# Reshaping a minibinder against a RelE/ParE family toxin

The target was a type II toxin-antitoxin system toxin of the RelE/ParE family, from an unclassified Rhizobium, and the binder was an 89-residue miniprotein.

Target sequence: MKVVLTLKAASDLRAINDYISLTDPNAALSIVRRLRASMRALGDMPERFSVLPGYEETGLRRRVEGNHLIIYEISLGRVYIVHVVHGASDLEALLRGRGREQPSDGG

Starting binder: NEEEEEEEKERKAYEELKKIYEKYLEKFEKLFGPDYLGEVGDKLSIIFFQYYFQALLVDEDDPDFDELFKDFEETLEELIEEAKKKKKQ

In silico complex, binder last:
């Protein structure tokens, strides 16, 4: 199954890389490469990971990689990476309102 | 080694996408001026990183790898055409 990185998830990854690079550029590179490998692997059996608790209606799922969460959904035969967040992040604050965010373009 | 192979793939993808990106930054500036480029520059840079990370999710010999560079260029052209429509209005 093809794995697609959304614009928002790309912004998250850039922010993660930039933040960690301030103190340890080699750690930043390693973490980003691990996240990328975990995202790539979601192309295989992506339904094996749980639906995100509290967001069951959205179909959002999560995969843990190290200290980060990869938030994704399966749509139209593809895996969309929606967000990448630190596990200690205030997930409720980041996803509040976004759990109901849908393309409202009906026409 | 594996680390060196990953570095080379990252460098190759970055360099190829950067050539397209810089060409279009220049086009945006010439068509719409530096103030407009300043307004949209962050969005364009995020789109650049989106395609860069996406390219690293596929193998170099996958046809989708080369298709991503064409898709990136098409996306930037669409943004130019949208901006032209706004200027005419």
């Amino acid at each position: 199954m093809k794995v697609v990185l959304t614009l928002k998830a790309a912004s998250d990854l850039r922010a993660i890389n930039d933040y960690i690079s301030l103190t340890d550029p080699n750690a930043a590179l390693s973490i980003v490469r691990r996240l990328r490998a975990s995202m790539r692997a979601l192309g295989d059996m992506p339904e094996r990971f749980s639906v995100l608790p509290g967001y069951e209606e959205t179909g959002l799922r999560r995969r843990v990689e190290g200290n980060h969460l990869i938030i994704y959904e399966i749509s139209l035969g593809r895996v969309y990476i929606v967000h990448v967040v630190h596990g200690a992040s205030d997930l409720e604050a980041l996803l509040r309102g976004r759990g109901r965010e849908q393309p409202s373009d009906g026409g | 080694n594996e680390e060196e192979e990953e570095e080379e793939k990252e460098r190759k993808a970055y360099e190829e996408l950067k050539k397209i990106y810089e060409k279009y930054l220049e086009k945006f500036e010439k068509l719409f001026g530096p103030d407009y480029l300043g307004e949209v520059g962050d969005k364009l840079s995020i789109i650049f990183f989106q395609y860069y990370f996406q390219a690293l999710l596929v193998d170099e010999d996958d046809p989708d790898f080369d298709e991503l560079f064409k898709d990136f260029e098409e996306t930037l052209e669409e943004l130019i055409e949208e901006a032209k429509k706004k200027k005419k209005q």

All structures and binding effects described here were computed rather than measured.

The starting binder lay with its second helix across a target strand and two target helices. Binder Q50 and Q54 hydrogen-bonded to the strand's backbone, while F53 rested against target L5, L13 and V32. Binder D42, S45, I46 and F49 gathered around target R14, and L56 and L57 leaned on target R36, with L57 also reaching R40. From the first helix, binder E6 and E10 formed salt bridges to target R36, and E10 to R33 as well.

## Helix 2 and its surroundings

The first design changed I to L at position 46 and V to D at position 58. Versus the start, it was predicted to bind better. In helix 2, L46 kept the contacts with target S11 and R14 and added L7 and A10, so leucine's shape may suit this shallow patch. Loop position 58 went from grazing target R40 to grazing K2 and V3, and binder D64 lost its salt bridge to target K2. Neither change was tested alone, and both were carried forward.

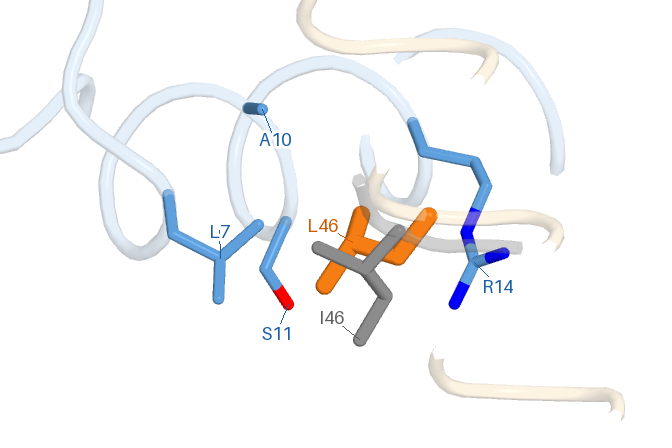
I to L at position 46 beside target L7, A10, S11 and R14, with the old side chain gray, the new one orange and target residues blue. Here and below, any dashes link polar atoms that lie close in one sampled model; the text follows the consensus of the predictions, so the two can differ.

With F to Y at position 72, the predicted grip was looser than before. Neither residue made a lasting target contact from this site in helix 3, so the contacts did not explain the result. F72 stayed.

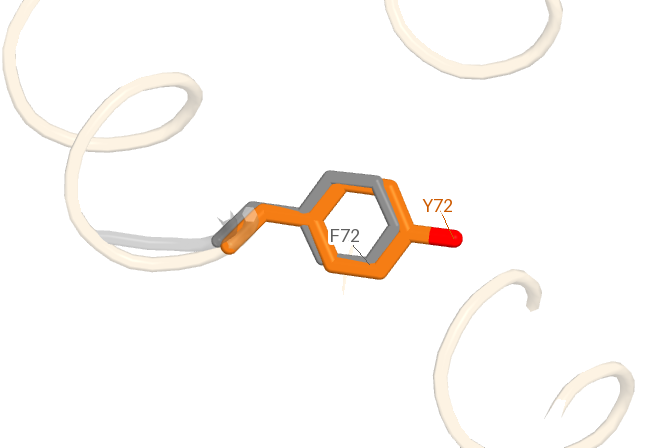
F to Y at position 72, with no target residue near enough to draw.

Changing L to Y at position 57 yielded a binder predicted to grip far less firmly than the running best. At the end of helix 2, leucine had nestled against target M39 and R40. The tyrosine design could not be placed reliably, perhaps because the ring was too bulky there. L57 was retained.

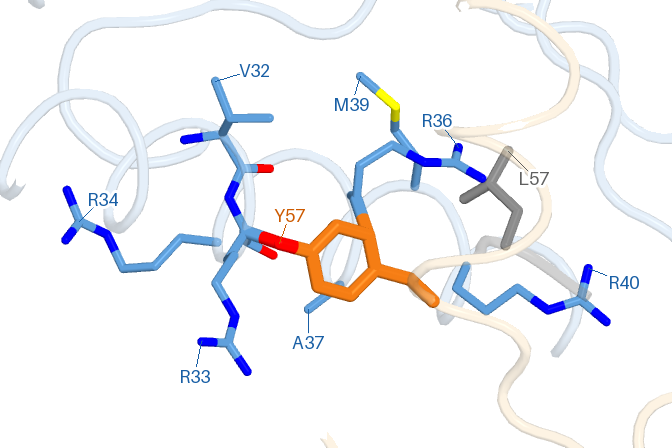
L to Y at position 57 near target V32, R33, R34, R36, A37, M39 and R40.

## The middle of helix 2

Introducing Q to L at position 50 and F to V at position 53 gave tighter predicted binding. L50 traded a hydrogen bond to the backbone of target L5 for nonpolar contact with that residue, while still touching L7 and A10, a natural setting for leucine. The smaller V53 kept target L5, L13 and R36 but let go of V32 and M39, and binder L57 gained contact with target R36. The pair entered the running best, their separate contributions unknown.

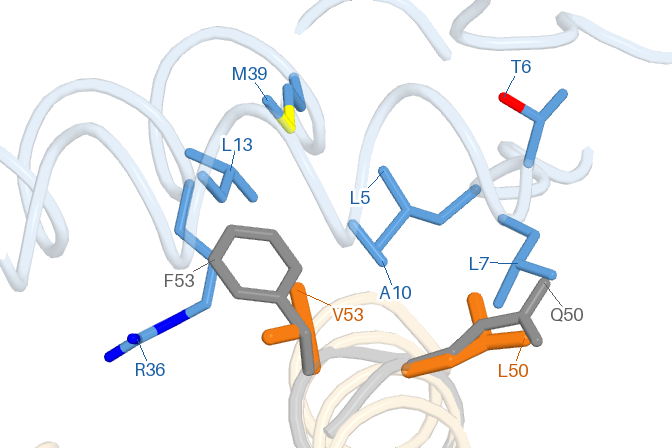
Q to L at position 50 and F to V at position 53 among target L5, T6, L7, A10, L13, R36 and M39.

For S to G at position 45 with L to M at position 56, estimated affinity was far lower than that of the running best. Glycine gave up serine's hydrogen bond to target R14, and it also tends to destabilize helices. M56 still met target R36 but lacked leucine's backbone hydrogen bond with R40, and binder E6 lost its salt bridge to target R36. Both changes were dropped.

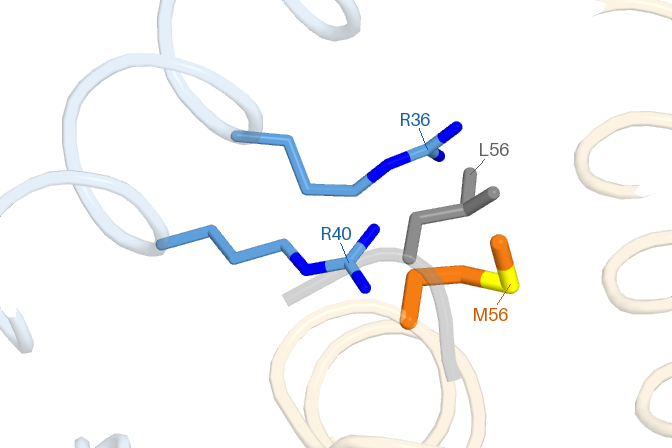
L to M at position 56 beside target R36 and R40.

Versus the running best, V to E at position 53 was predicted to bind better. Glutamate kept contact with target L5, gave up L13 and formed a salt bridge with R36. Binder E3 also gained a salt bridge to target R33, while binder L57 left target R36. Glutamate probably suited the site because its carbon stem could lie against a leucine while its charged tip met an arginine. E53 was kept.

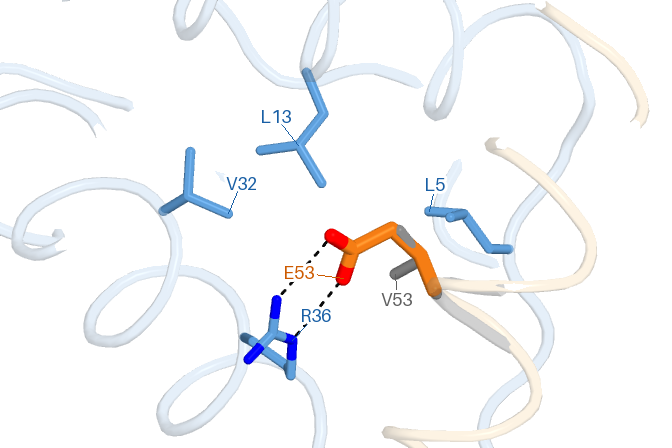
V to E at position 53 near target L5, L13, V32 and R36.

With E to N at position 53 and L to F at position 56, the modelled grip was much looser. Neutral N53 touched target L13 and offered R36 a hydrogen bond in place of the salt bridge. F56 stayed against target R36 but lost the backbone bond with R40, and binder E3 and E6 lost salt bridges to target R33 and R36, respectively. The pair was discarded.

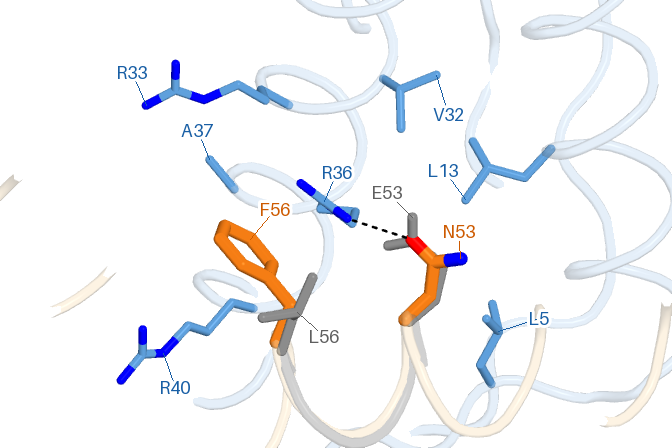
E to N at position 53 and L to F at position 56 among target L5, L13, V32, R33, R36, A37 and R40.

## The end of helix 2

Changing L to D at position 57 yielded a binder expected to grip far less firmly. No dependable binding arrangement emerged. Although target R40 offered an opposite charge, short, polar aspartate presumably could not replace leucine's nonpolar contact with target M39. L57 remained.

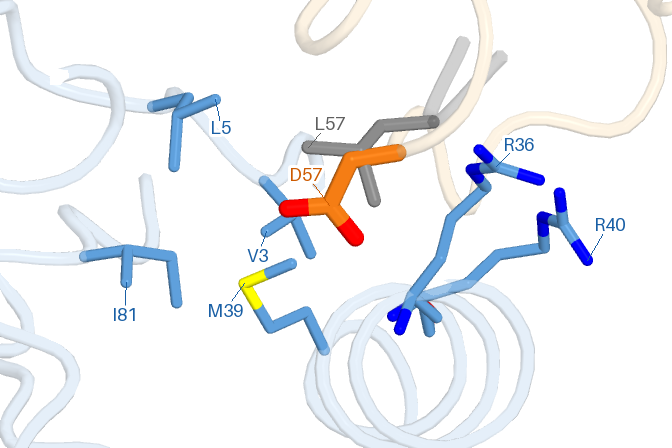
L to D at position 57, overlaid on the earlier design's pose, near target V3, L5, R36, M39, R40 and I81.

Introducing Q to K at position 54 and L to T at position 56 gave much looser predicted binding. Q54 had hydrogen-bonded to the backbone of target V3 and L5, using an amide that can both donate and accept, whereas lysine only donates. Threonine offered less surface than leucine had presented to target R36. The design's placement was uncertain, leaving these explanations tentative, and it was set aside.

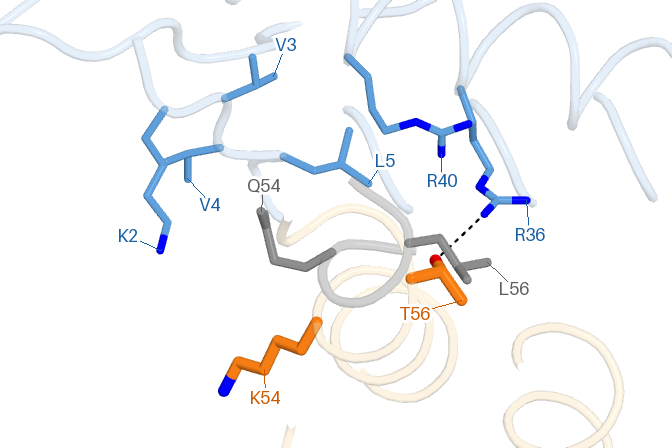
Q to K at position 54 and L to T at position 56 near target K2, V3, V4, L5, R36 and R40.

For L to H at position 56 alone, estimated affinity was far below that of the running best. Histidine preserved both the contact with target R36 and the backbone bond with R40, so the local contacts explained little. Binder E3 and E6 lost hold of target R33, hinting that this position influenced how helix 1 sat. L56 stayed.

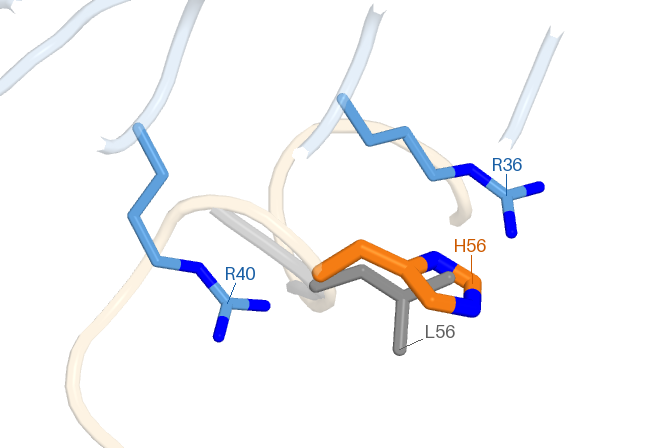
L to H at position 56 beside target R36 and R40.

Versus the running best, E to F at position 53 with L to F at position 57 was predicted to bind far worse. The model found no convincing placement. Phenylalanine at 53 had been accommodated earlier, but here it removed the charge facing target R36, while a second ring replaced the leucine beside target M39 and R40. Neither change was adopted.

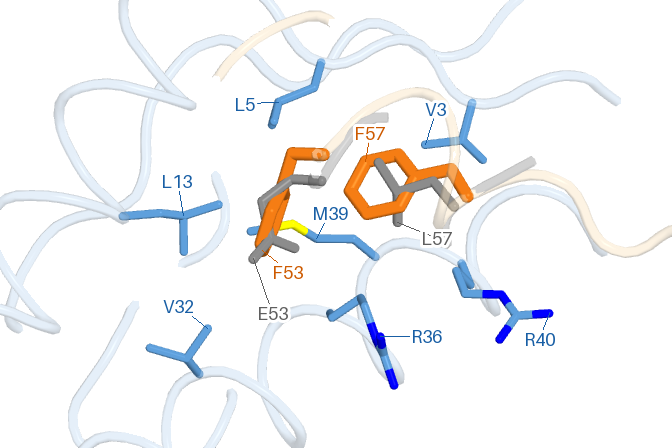
E to F at position 53 and L to F at position 57 among target V3, L5, L13, V32, R36, M39 and R40.

## Around the target's arginines

With E to W at position 6 and L to F at position 56, the predicted grip was much looser than before. In helix 1, E6 had touched target R33 and formed salt bridges with R36 and R40, whereas tryptophan made no persistent contact. F56 kept the backbone bond with target R40 but left R36, and binder E3 and E10 lost their salt bridges to target R33. The weakened charge pairing may have contributed, and the design was dropped.

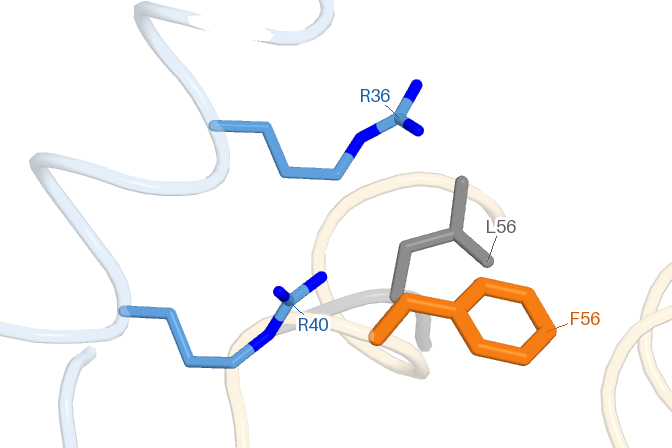
L to F at position 56 next to target R36 and R40.

Changing L to D at position 46 and Q to Y at position 54 yielded a binder predicted to grip far less firmly. D46 formed a salt bridge with target R14, but binder D42 lost its own, and leucine's contacts with target L7, A10 and S11 vanished. Binder F49 also withdrew from target A10 and L13. Y54 lay against target V4 and L5, keeping the backbone bond to L5 but not V3. The new contacts apparently did not cover the losses, and the running best stood.

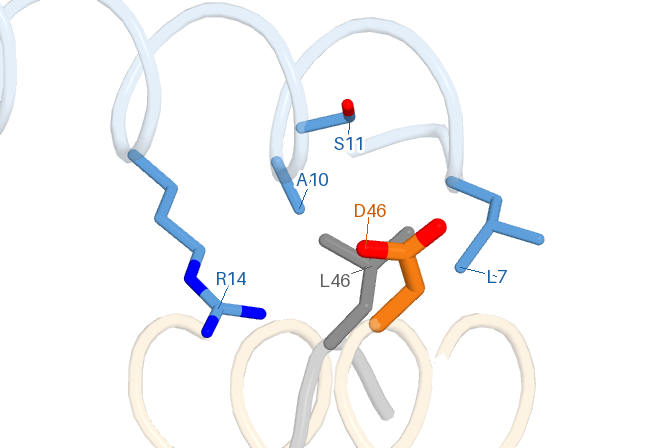
L to D at position 46 beside target L7, A10, S11 and R14.

Introducing S to F at position 45 and L to W at position 56 gave much looser computed binding. F45 leaned on target R14 without serine's hydrogen bond, while W56 retained leucine's contacts with target R36 and R40. Helix 1 seemed to shift, gaining target N26 and L29 as binder E3 and E6 lost their salt bridges to target R33 and R36. Both changes were rejected.

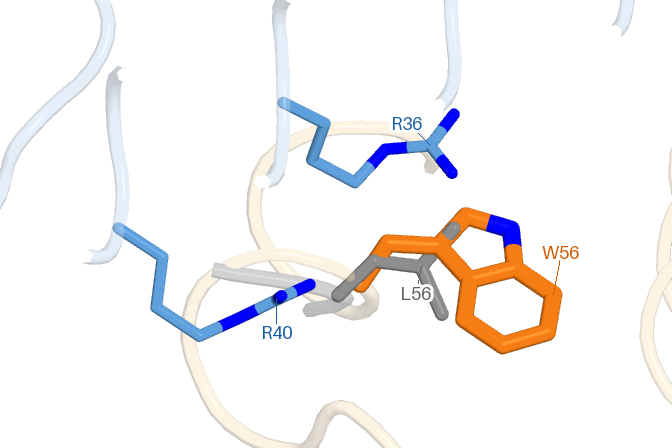
L to W at position 56 beside target R36 and R40.

For E to Q at position 53 with L to R at position 56, estimated affinity was far lower than that of the running best. Q53 lost target L5 and reduced the salt bridge with R36 to a hydrogen bond. R56 kept leucine's contacts but put a positive charge beside that same arginine, a likely source of repulsion. Binder E3 and E6 again lost salt bridges, and the pair was not kept.

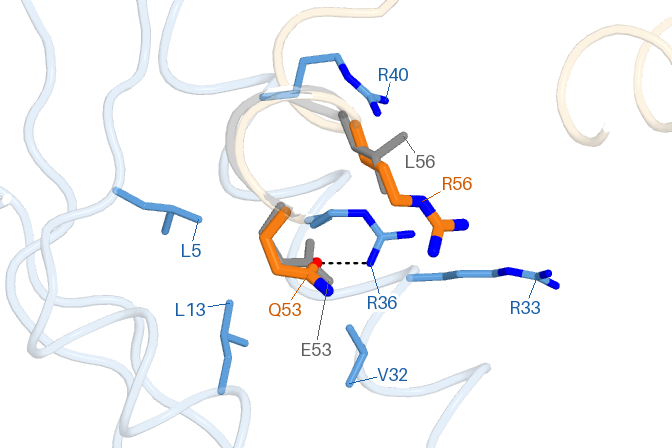
E to Q at position 53 and L to R at position 56 among target L5, L13, V32, R33, R36 and R40.

Versus the running best, L to E at position 56 with L to R at position 57 was predicted to bind far worse. Charged residues replaced the leucines that had covered target R36, M39 and R40. Without a trustworthy modelled complex, the lost nonpolar surface was only a plausible cause. Both leucines stayed.

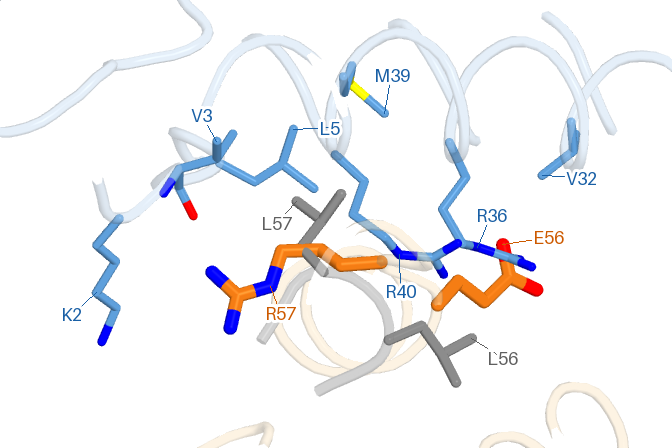
L to E at position 56 and L to R at position 57, overlaid on the earlier design's pose, near target K2, V3, L5, V32, R36, M39 and R40.

## The interface as a whole

The best design overall carried L46, L50, E53 and D58. It was predicted to bind far better than the start, with a confidently modelled interface.

Final binder: NEEEEEEEKERKAYEELKKIYEKYLEKFEKLFGPDYLGEVGDKLSLIFFLYYEQALLDDEDDPDFDELFKDFEETLEELIEEAKKKKKQ

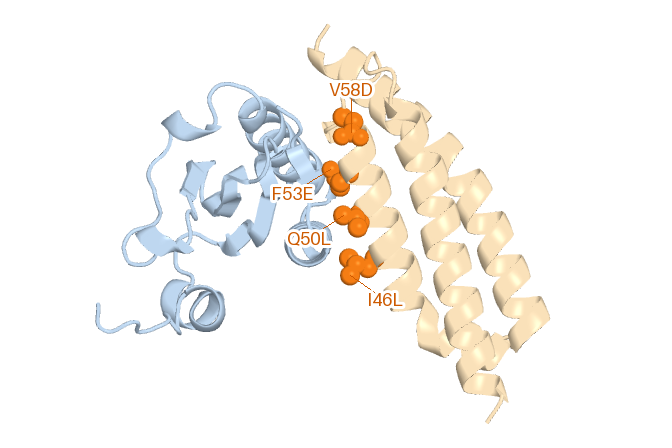
The final complex, with the target pale blue, the binder pale orange and side chains that differ from the start as orange spheres.

The predictions favored a binder with aliphatic side chains along helix 2 and acids facing the target's arginines. Leucines at binder positions 46 and 50, with F49, covered the surface running from target L5 to R14. Glutamate at 53 joined that surface to target R36, while binder E3, E6 and E10 paired with the cluster of target R33, R36 and R40. Binder D42 and S45 supplied polar partners for target R14, and Q54 bonded to the target strand, though none of these was varied alone.

The predictions also favored keeping leucine at binder positions 56 and 57. Every design that replaced either fared far worse, although only histidine at 56 and tyrosine or aspartate at 57 were tested singly. They argued against putting rings or charges at those two sites, or disturbing the salt bridges from helix 1. A nearby target arginine was not reason enough for an acid: the favored glutamate at 53 added a charge pair while keeping nonpolar contact.